The target is the ribosomal protein eL8/eL30/eS12/Gadd45 domain-containing protein from Peptostreptococcaceae.

Target sequence: MKSSVLTLLGFAAKSGNLVTGEDALVNEIRRNSLRLLIIAQDASDNTKKKLSDKAKSYGVDFYICFSKDEISRAIGKENRAAVGIKNAEFHKRLKELLGGEPYVKDKGI

Starting antibody Fv, with heavy (HC) and light (LC) chains each numbered sequentially: VH: EVQLVESGGGVVQPGRSLRLSCAASGFTSSFGLMHWVRQAPGKGLEWVAVILTDVGVAYYADSVKGRFTISRDNSKSTLYLQMNNLRAEDTAVYYCARTDLGSEYDYYNPSTTLDYWGQGTLVTVSS VL: QSVLTQPPSVSAAPGQKVTISCSGSSSIMGYAGVSWYQQLPGTAPKLLIYDNSKRPSGIPDRFSGSKSGTSATLGITGLQTGDEADYYCGTDDNVGDILVFGGGTKLTVL

Backbone model:
């Protein structure tokens, strides 16, 4: 399950369908072009609050899951605390995987 | 029974085009990655292209980028590889393969595996 | 150049054990799982091992896999003449292609 989400994030990155970087993510949210946001569990409290508050204000689905290391390695980058999806079909598939069995829930149970 | 069956291989001259097909059957979900992998005679495996079937987004190895196009017709459960401007180095057996995505609970690491393989179709590019 | 390095060949007698290594840089052998494929002569490859060490249904437990650091290993015990094949490792390329393979290892059972 969780490897399927990270694999899809890596594929989204390689295909040019992934947004990363706090400023870029905020800009895409404000433009109403971001459909899904994933924030690392170990992102700073400031980053989590800033991005989640912005996502809530604009009606963007968001999840707090995975570590920065897991996200960064899956997308071939370093030190990435959050990523976003603009593509509707990627959003649909990621939401199906994330909404059914959240990473945090499976890891704690 | 899960099956992948390739067709459309043959002998063609350099610079010409060829279209491969891969018929898929027996899968319970259309959600997955479909790949083309090739193997030149006496050589190893080389990944060529992938498509995420429900999304329709594709990615290519540098060696074929701009010349090959992967596509699918989900209503026919069929994968295609359009190969243009063929070169001698494209001579290979072409396999279609599938990565299952979704419900497997023990997938904790990111990975792309080729869970199912067809038997391959030979493409020979020769003058 | 192959980004995953495998020995070109290994050999052993029936009943013996062999190991086949697969190594690469940390950027290639990172968090992604390693898979192993068996290709019997004249046939398509078949998945043997996924996620470093897991076996699909139908693969006997005399096939095993492990990964440590930037190296993965396929182990085959109780060698049979039917194990004579080419063996390939594969993994996701975190910074390049979606999937890369090792150059392959020919196993001869003598």

Every structure and every change in binding described here comes from prediction, not from measurement.

## Variant 1: four loop positions

What happens when HC F31Q/L52W and LC Y31D/G96Y are made together?

Prediction: The variant ranks far lower than the starting design, which is kept. Originally, HC Phe31 lies against the target's Leu8 and Arg93, and HC Leu52 against its Leu8, Phe11 and Phe90. LC Tyr31 rests on target Arg73, and the LC Gly96 backbone hydrogen-bonds to target Lys14. The variant cannot be placed reliably, so its new contacts are unknown and no one edit can be blamed.

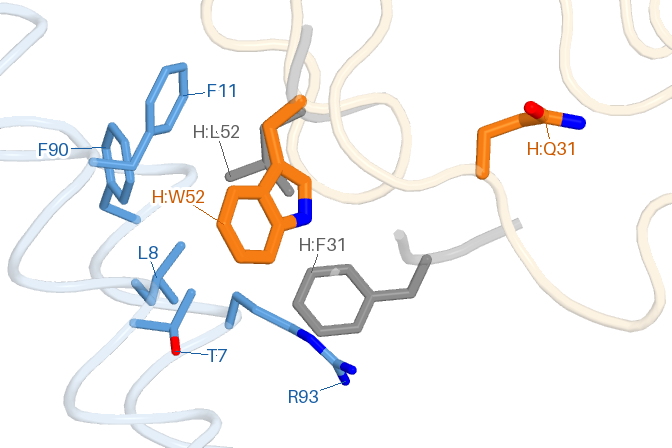
HC L52W and F31Q near target Thr7, Leu8, Phe11, Phe90 and Arg93, with old side chains gray, new ones orange and target residues blue. Only one of the repeated predictions is pictured each time, with dashes for its possible hydrogen bonds; only those that persist from model to model count as bonds in the text.

## Variant 2: CDR-H3 and CDR-L1

How does the starting design fare with HC G102S/Y105W and LC Y31E?

Prediction: It comes out behind, and the edits are dropped. HC Ser102 only grazes target Ser4, much as the glycine did, while HC Trp105 settles against target Ser3. LC Glu31 takes over the tyrosine's contact with target Arg73, but no salt bridge appears despite the opposite charges. These contacts do not explain the decline.

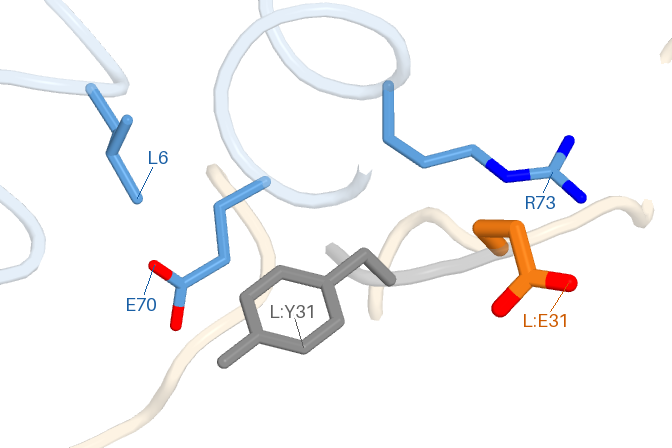
LC Y31E with target Leu6, Glu70 and Arg73.

## Variant 3: a hydroxyl in CDR-H2

What does removing a hydroxyl through HC Y59F do?

Prediction: Computed affinity stays about level, so the tyrosine remains. HC Tyr59 leans on target Lys14, and the phenylalanine also reaches target Phe11 and Ser15. The binder shifts, gaining hydrogen bonds from CDR-H3 but losing the contact between HC Val57 and target Phe11. Gains and losses may cancel.

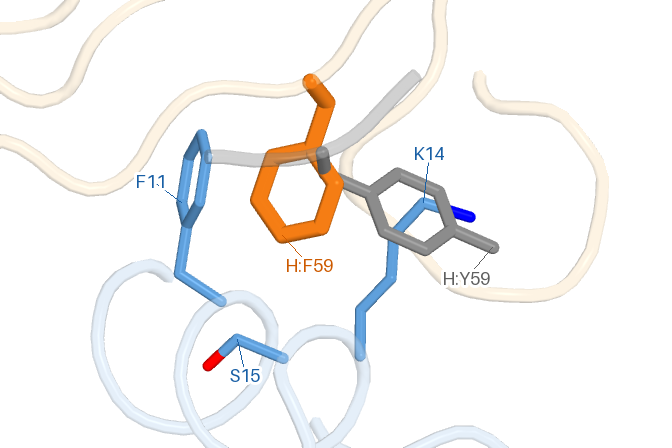
HC Y59F with target Phe11, Lys14 and Ser15.

## Variant 4: both third loops

Where do HC L101Y/Y105N and LC V95Y/G96Q leave the design?

Prediction: They leave it behind the starting design and are discarded. Beforehand, HC Leu101 sits against target Leu8 and the LC Gly96 backbone bonds to target Lys14, while HC Tyr105 and LC Val95 hardly reach the target. Afterward there is no trustworthy model of the complex, so the cause stays open.

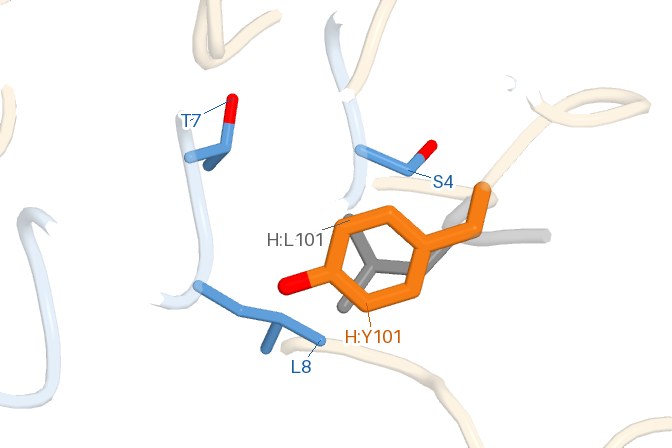
HC L101Y, with the variant laid onto the earlier design's pose, beside target Ser4, Thr7 and Leu8.

## Variant 5: a charge reversal

What follows from HC D54R in CDR-H2?

Prediction: The edit is predicted to diminish binding, and the aspartate stays. HC Asp54 forms a salt bridge with target Arg93, whereas the arginine finds no lasting partner. Replacing an attractive pair with like charges is the likely cost.

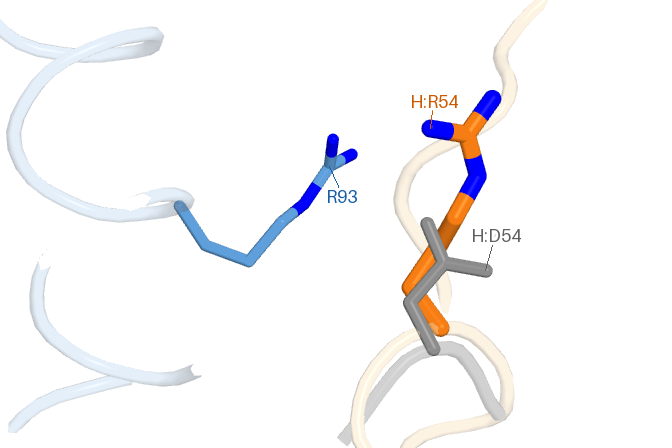
HC D54R with target Arg93.

## Variant 6: CDR-L3 and the framework

What is the effect of LC Y50L/D92F/I98P?

Prediction: Modelled affinity rises, making this the best design so far. LC Asp92 had no stable contact, but the phenylalanine lies against the target's Gly10, Phe11 and Lys14. LC Pro98 meets target Phe11, where the isoleucine met Lys14. Framework position LC 50 has no consistent contact either way.

The binder also moves: HC Thr112 gains target Phe11 as HC Leu52 and Val57 lose it. Glycine leaves room on a helix face for a flat ring, so LC Phe92 is a plausible contributor, though its share is not isolated.

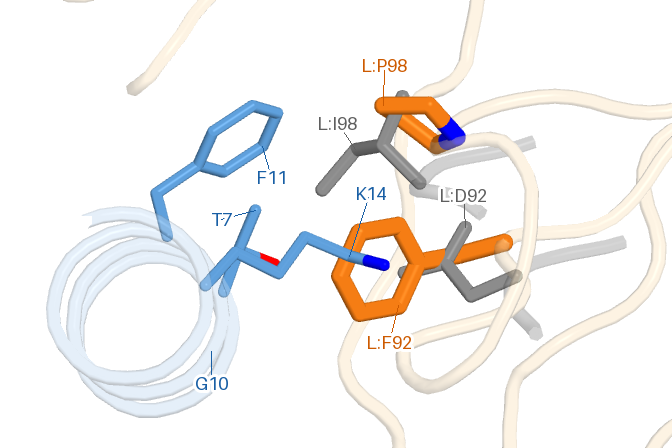
LC D92F and I98P with target Thr7, Gly10, Phe11 and Lys14.

## Variant 7: three loops

Building on variant 6, what comes of HC V55I/Y105S/Y107S and LC N94T?

Prediction: The variant ranks higher and becomes the best design so far. HC Ile55 keeps the valine's contacts with target Glu89 and Phe90 and adds Arg93. The CDR-H3 tyrosines had little or no contact, but HC Ser105 and Ser107 form backbone-to-backbone hydrogen bonds with target Met1 and Ser3, respectively. LC Thr94 preserves the asparagine's bonds to target Lys14 and Arg73 while trading Gly76 for Ala74.

Elsewhere, HC Tyr108 reaches target Phe66, and HC Leu52 moves from target Leu8 back to Phe11. Smaller side chains may let CDR-H3 approach the target's N-terminus, but the credit belongs to the set.

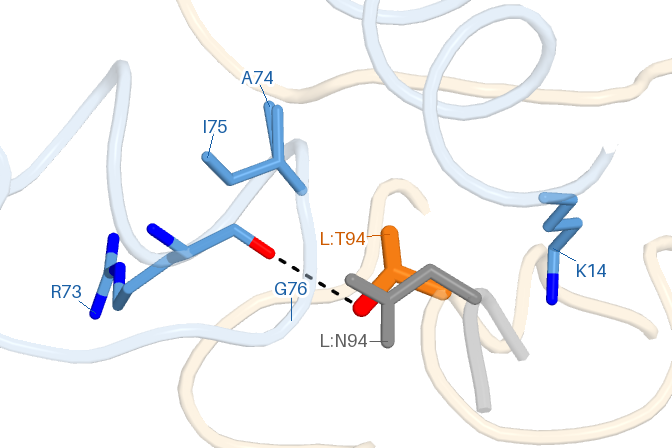
LC N94T with target Lys14, Arg73, Ala74, Ile75 and Gly76.

## Variant 8: an acid in CDR-L1

Does LC G30E alter the standing of variant 7?

Prediction: The ranking hardly moves, and the glycine is retained. The LC Gly30 backbone hydrogen-bonds to target Arg73, while the glutamate merely brushes that residue. An acid near an arginine need not form a salt bridge.

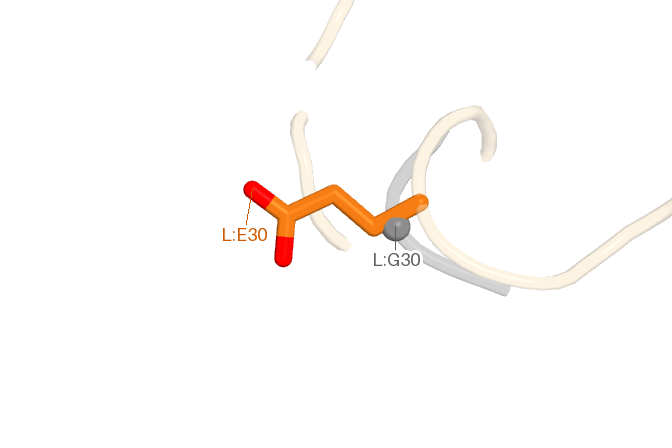
LC G30E, with no target residue near enough to be drawn.

## Variant 9: a ring in CDR-L3

How does LC V95Y compare with variant 7?

Prediction: Expected affinity is lower, so the valine stays. LC Val95 skims target Lys14 and Gly76. The tyrosine rests more firmly on Gly76, and LC Thr94 gains target Ile75, but the bond from LC Gly30 to target Arg73 disappears. The ring may gain its contact by disturbing nearby loops.

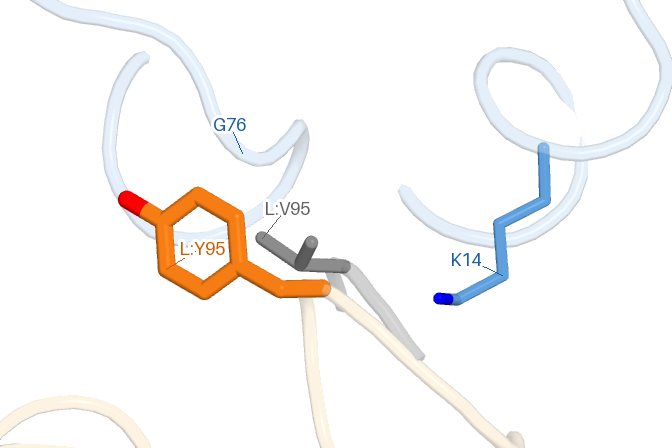
LC V95Y with target Lys14 and Gly76.

## Variant 10: CDR-H2 and CDR-H3

What do HC I55W/E104S/D106V bring?

Prediction: The set comes out far behind variant 7 and is dropped. HC Trp55 keeps the isoleucine's partners, adds target Leu8 and hydrogen-bonds to the backbone of target Glu89. Neither replaced acid had a persistent contact, and their replacements add almost nothing.

Meanwhile, HC Pro110 leaves target Thr7, and a bond to target Ser4 passes from HC Gly102 to Leu101. These shifts do not clearly account for so large a fall, but a better-connected residue evidently guarantees nothing.

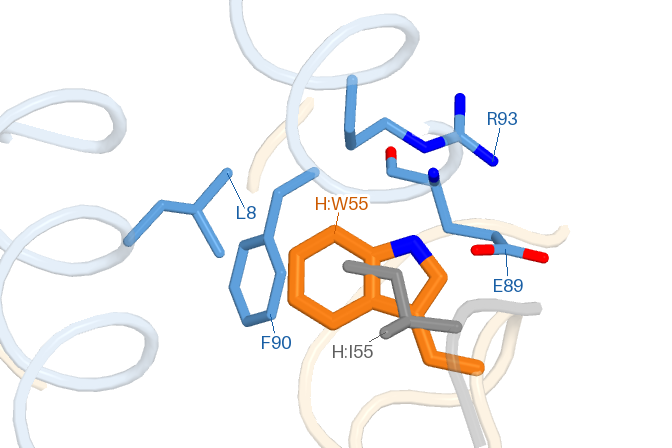
HC I55W with target Leu8, Glu89, Phe90 and Arg93.

## Variant 11: one hydrophobe for another

What does HC L52F do by itself?

Prediction: Computed affinity falls sharply, and the leucine is kept. HC Leu52 touches target Phe11 and Phe90. The phenylalanine holds Phe90 but exchanges Phe11 for Leu8, while HC Phe31 slides from target Leu8 to Leu97. Since both side chains are nonpolar, shape probably matters: a rigid ring seems to fit this patch less well than a branched leucine.

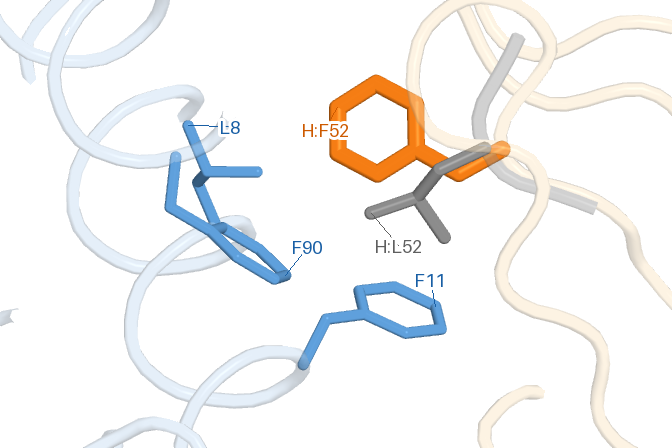
HC L52F with target Leu8, Phe11 and Phe90.

## Variant 12: late in CDR-H3

What is the result of HC T112H?

Prediction: It ranks lower than variant 7, which stands. HC Thr112 lightly touches target Thr7 and Phe11, and the histidine only Thr7. CDR-H2 gains contacts, but HC Gly102, Ser107 and Tyr108 lose theirs with target Ser4, Ser3 and Phe66, respectively. The bulkier residue may unsettle the whole CDR-H3 loop.

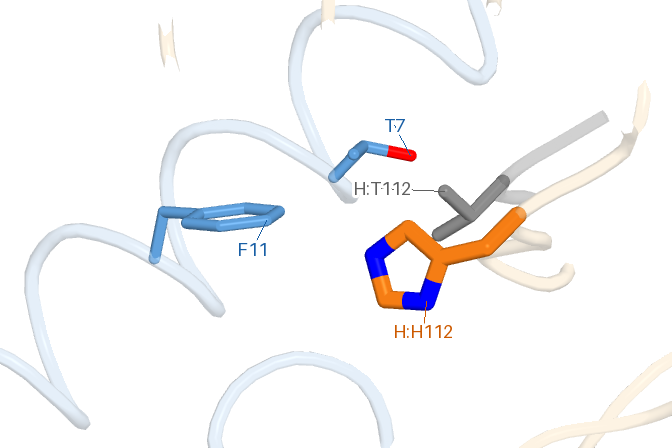
HC T112H with target Thr7 and Phe11.

## Variant 13: moving charges

How do HC L52E/E104Q/Y108E and LC D93Y perform?

Prediction: Modelled affinity is much lower, and none is adopted. HC Glu52 gives up target Phe11 and Phe90 and only skims Leu8. HC Glu108 loses the tyrosine's hold on target Phe66 and Glu70, and LC Tyr93 loses the backbone bond to target Lys14. HC Gln104 adds only faint contacts near the target's N-terminus. Acids should be poorly suited to these aromatic and acidic surroundings, though the losses cannot be separated.

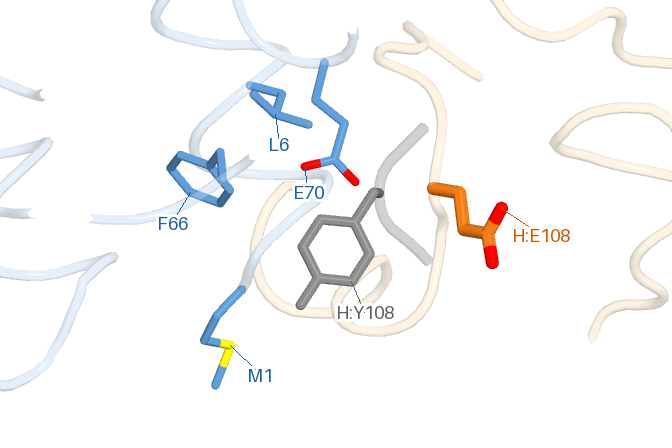
HC Y108E with target Met1, Leu6, Phe66 and Glu70.

## Variant 14: two aromatics and CDR-L3

What happens with HC L52Y and LC Y31W/D93N/P98I?

Prediction: The variant ranks far lower, leaving variant 7 in place. HC Tyr52 keeps target Phe11 and reaches Leu8 and Arg93, but loses Phe90. LC Trp31 still rests on target Arg73, LC Asn93 loses the bond to target Lys14, and LC Ile98 touches target Phe11 and Lys14. As with L52F, HC Phe31 leaves target Leu8, again suggesting that a ring at HC 52 crowds its neighbor, although the other edits may contribute.

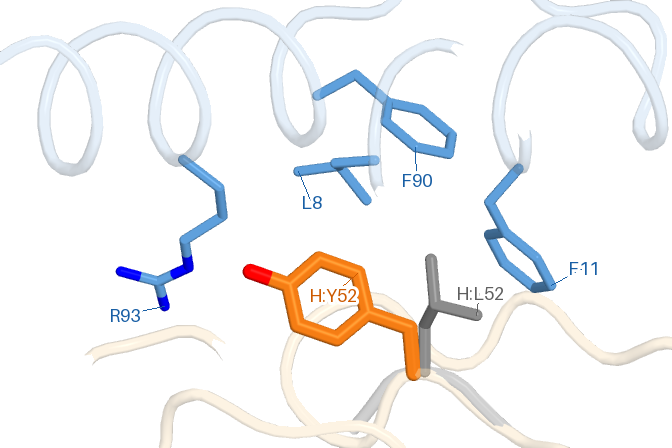
HC L52Y with target Leu8, Phe11, Phe90 and Arg93.

## Variant 15: small side chains

Where do HC S105A and LC G30S/P98N land?

Prediction: Together they are expected to diminish binding and are not kept. HC Ala105 lacks the serine's backbone bond to target Met1, and LC Asn98 loses the proline's contact with target Phe11. LC Ser30 preserves the bond to target Arg73. A polar amide probably suits Phe11 less than a nonpolar ring does, but either loss could matter.

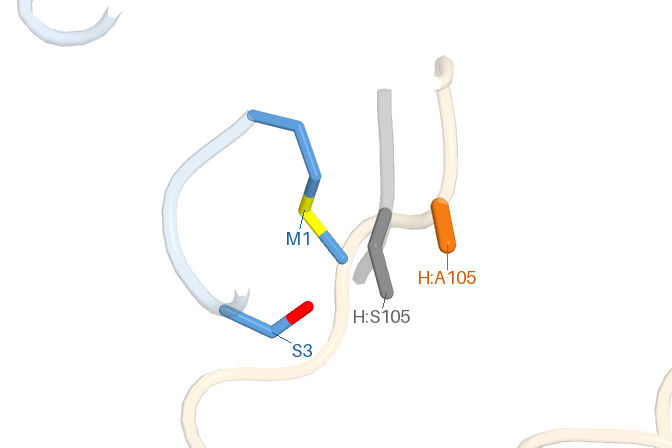
HC S105A with target Met1 and Ser3.

## Variant 16: an acid in CDR-H3

What difference does HC S111D make?

Prediction: Computed affinity is essentially unchanged, and the serine stays. Both residues hydrogen-bond to target Thr7 through their own backbone, which probably explains why this swap is tolerated.

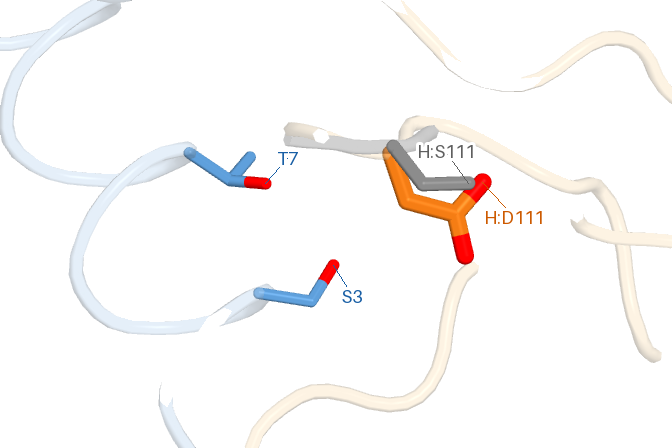
HC S111D with target Ser3 and Thr7.

## Variant 17: size in CDR-L1

What does LC Y31S do to variant 7?

Prediction: The edit is predicted to boost binding and is adopted. LC Tyr31 lay against target Arg73, whereas the serine hydrogen-bonds to it through its own backbone. LC Phe92 also gains target Thr7, and LC Val95 settles onto target Gly76. A small side chain may let the light chain sit closer. Aspartate, glutamate and tryptophan here came only with other edits, so their own effects are unknown.

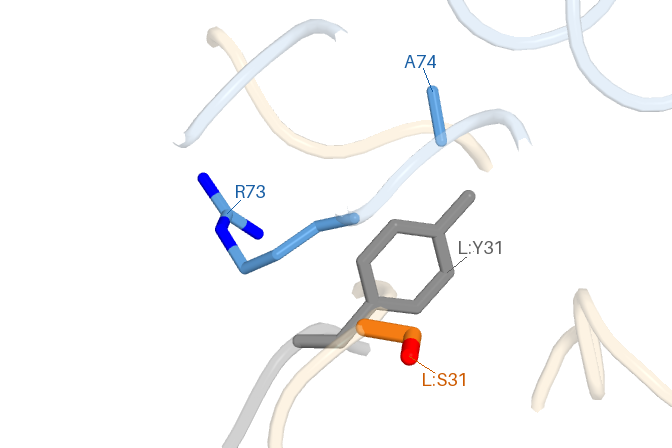
LC Y31S with target Arg73 and Ala74.

## The resulting design

Variant 17 is the best overall, carrying HC V55I/Y105S/Y107S and LC Y31S/Y50L/D92F/N94T/I98P. It ranks far higher than the start in the prediction, and its interface is modelled with confidence.

Final sequence: VH: EVQLVESGGGVVQPGRSLRLSCAASGFTSSFGLMHWVRQAPGKGLEWVAVILTDIGVAYYADSVKGRFTISRDNSKSTLYLQMNNLRAEDTAVYYCARTDLGSESDSYNPSTTLDYWGQGTLVTVSS VL: QSVLTQPPSVSAAPGQKVTISCSGSSSIMGSAGVSWYQQLPGTAPKLLILDNSKRPSGIPDRFSGSKSGTSATLGITGLQTGDEADYYCGTFDTVGDPLVFGGGTKLTVL

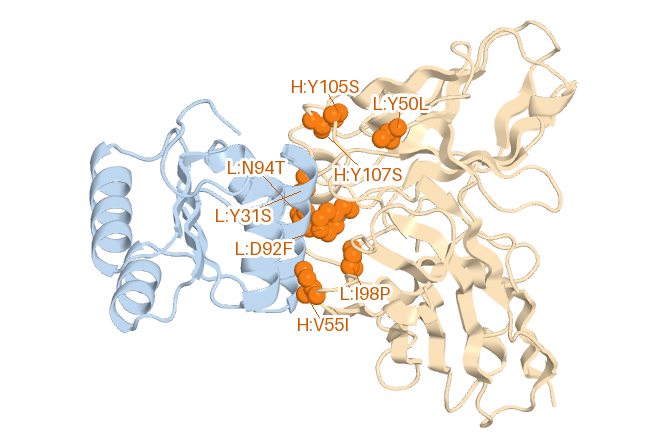
The whole final complex, with the target pale blue, the binder pale orange and side chains that differ from the start as orange spheres.

## What does this target want?

The predictions favor a nonpolar cover over the target's Leu8, Gly10, Phe11 and Phe90. Here it comes from phenylalanines at HC 31 and LC 92, the compact HC Leu33, Val50, Leu52 and Ile55, and LC Pro98. HC Tyr59 adds a ring and hydrogen bonds at target Phe11 and Ser15. Leucine is favored at HC 52, where every replacement appears in a variant that ranks far lower, though only phenylalanine is tested alone.

Around that patch, the predictions favor an acid at HC 54 for target Arg93 and backbone hydrogen bonds elsewhere. Small residues at LC 30 and 31 meet target Arg73, while LC Asp93, Thr94 and Gly96 hold target Lys14. In CDR-H3, HC Gly102, Ser107, Asn109 and Ser111 bond to the target's Ser3, Ser4 and Thr7, with HC Glu104 joining in the final model and HC Tyr108 covering target Phe66.

The predictions argue against a positive charge at HC 54 and against rings at HC 52, HC 112 and LC 95, where a bulkier side chain seems to cost contacts elsewhere in the interface.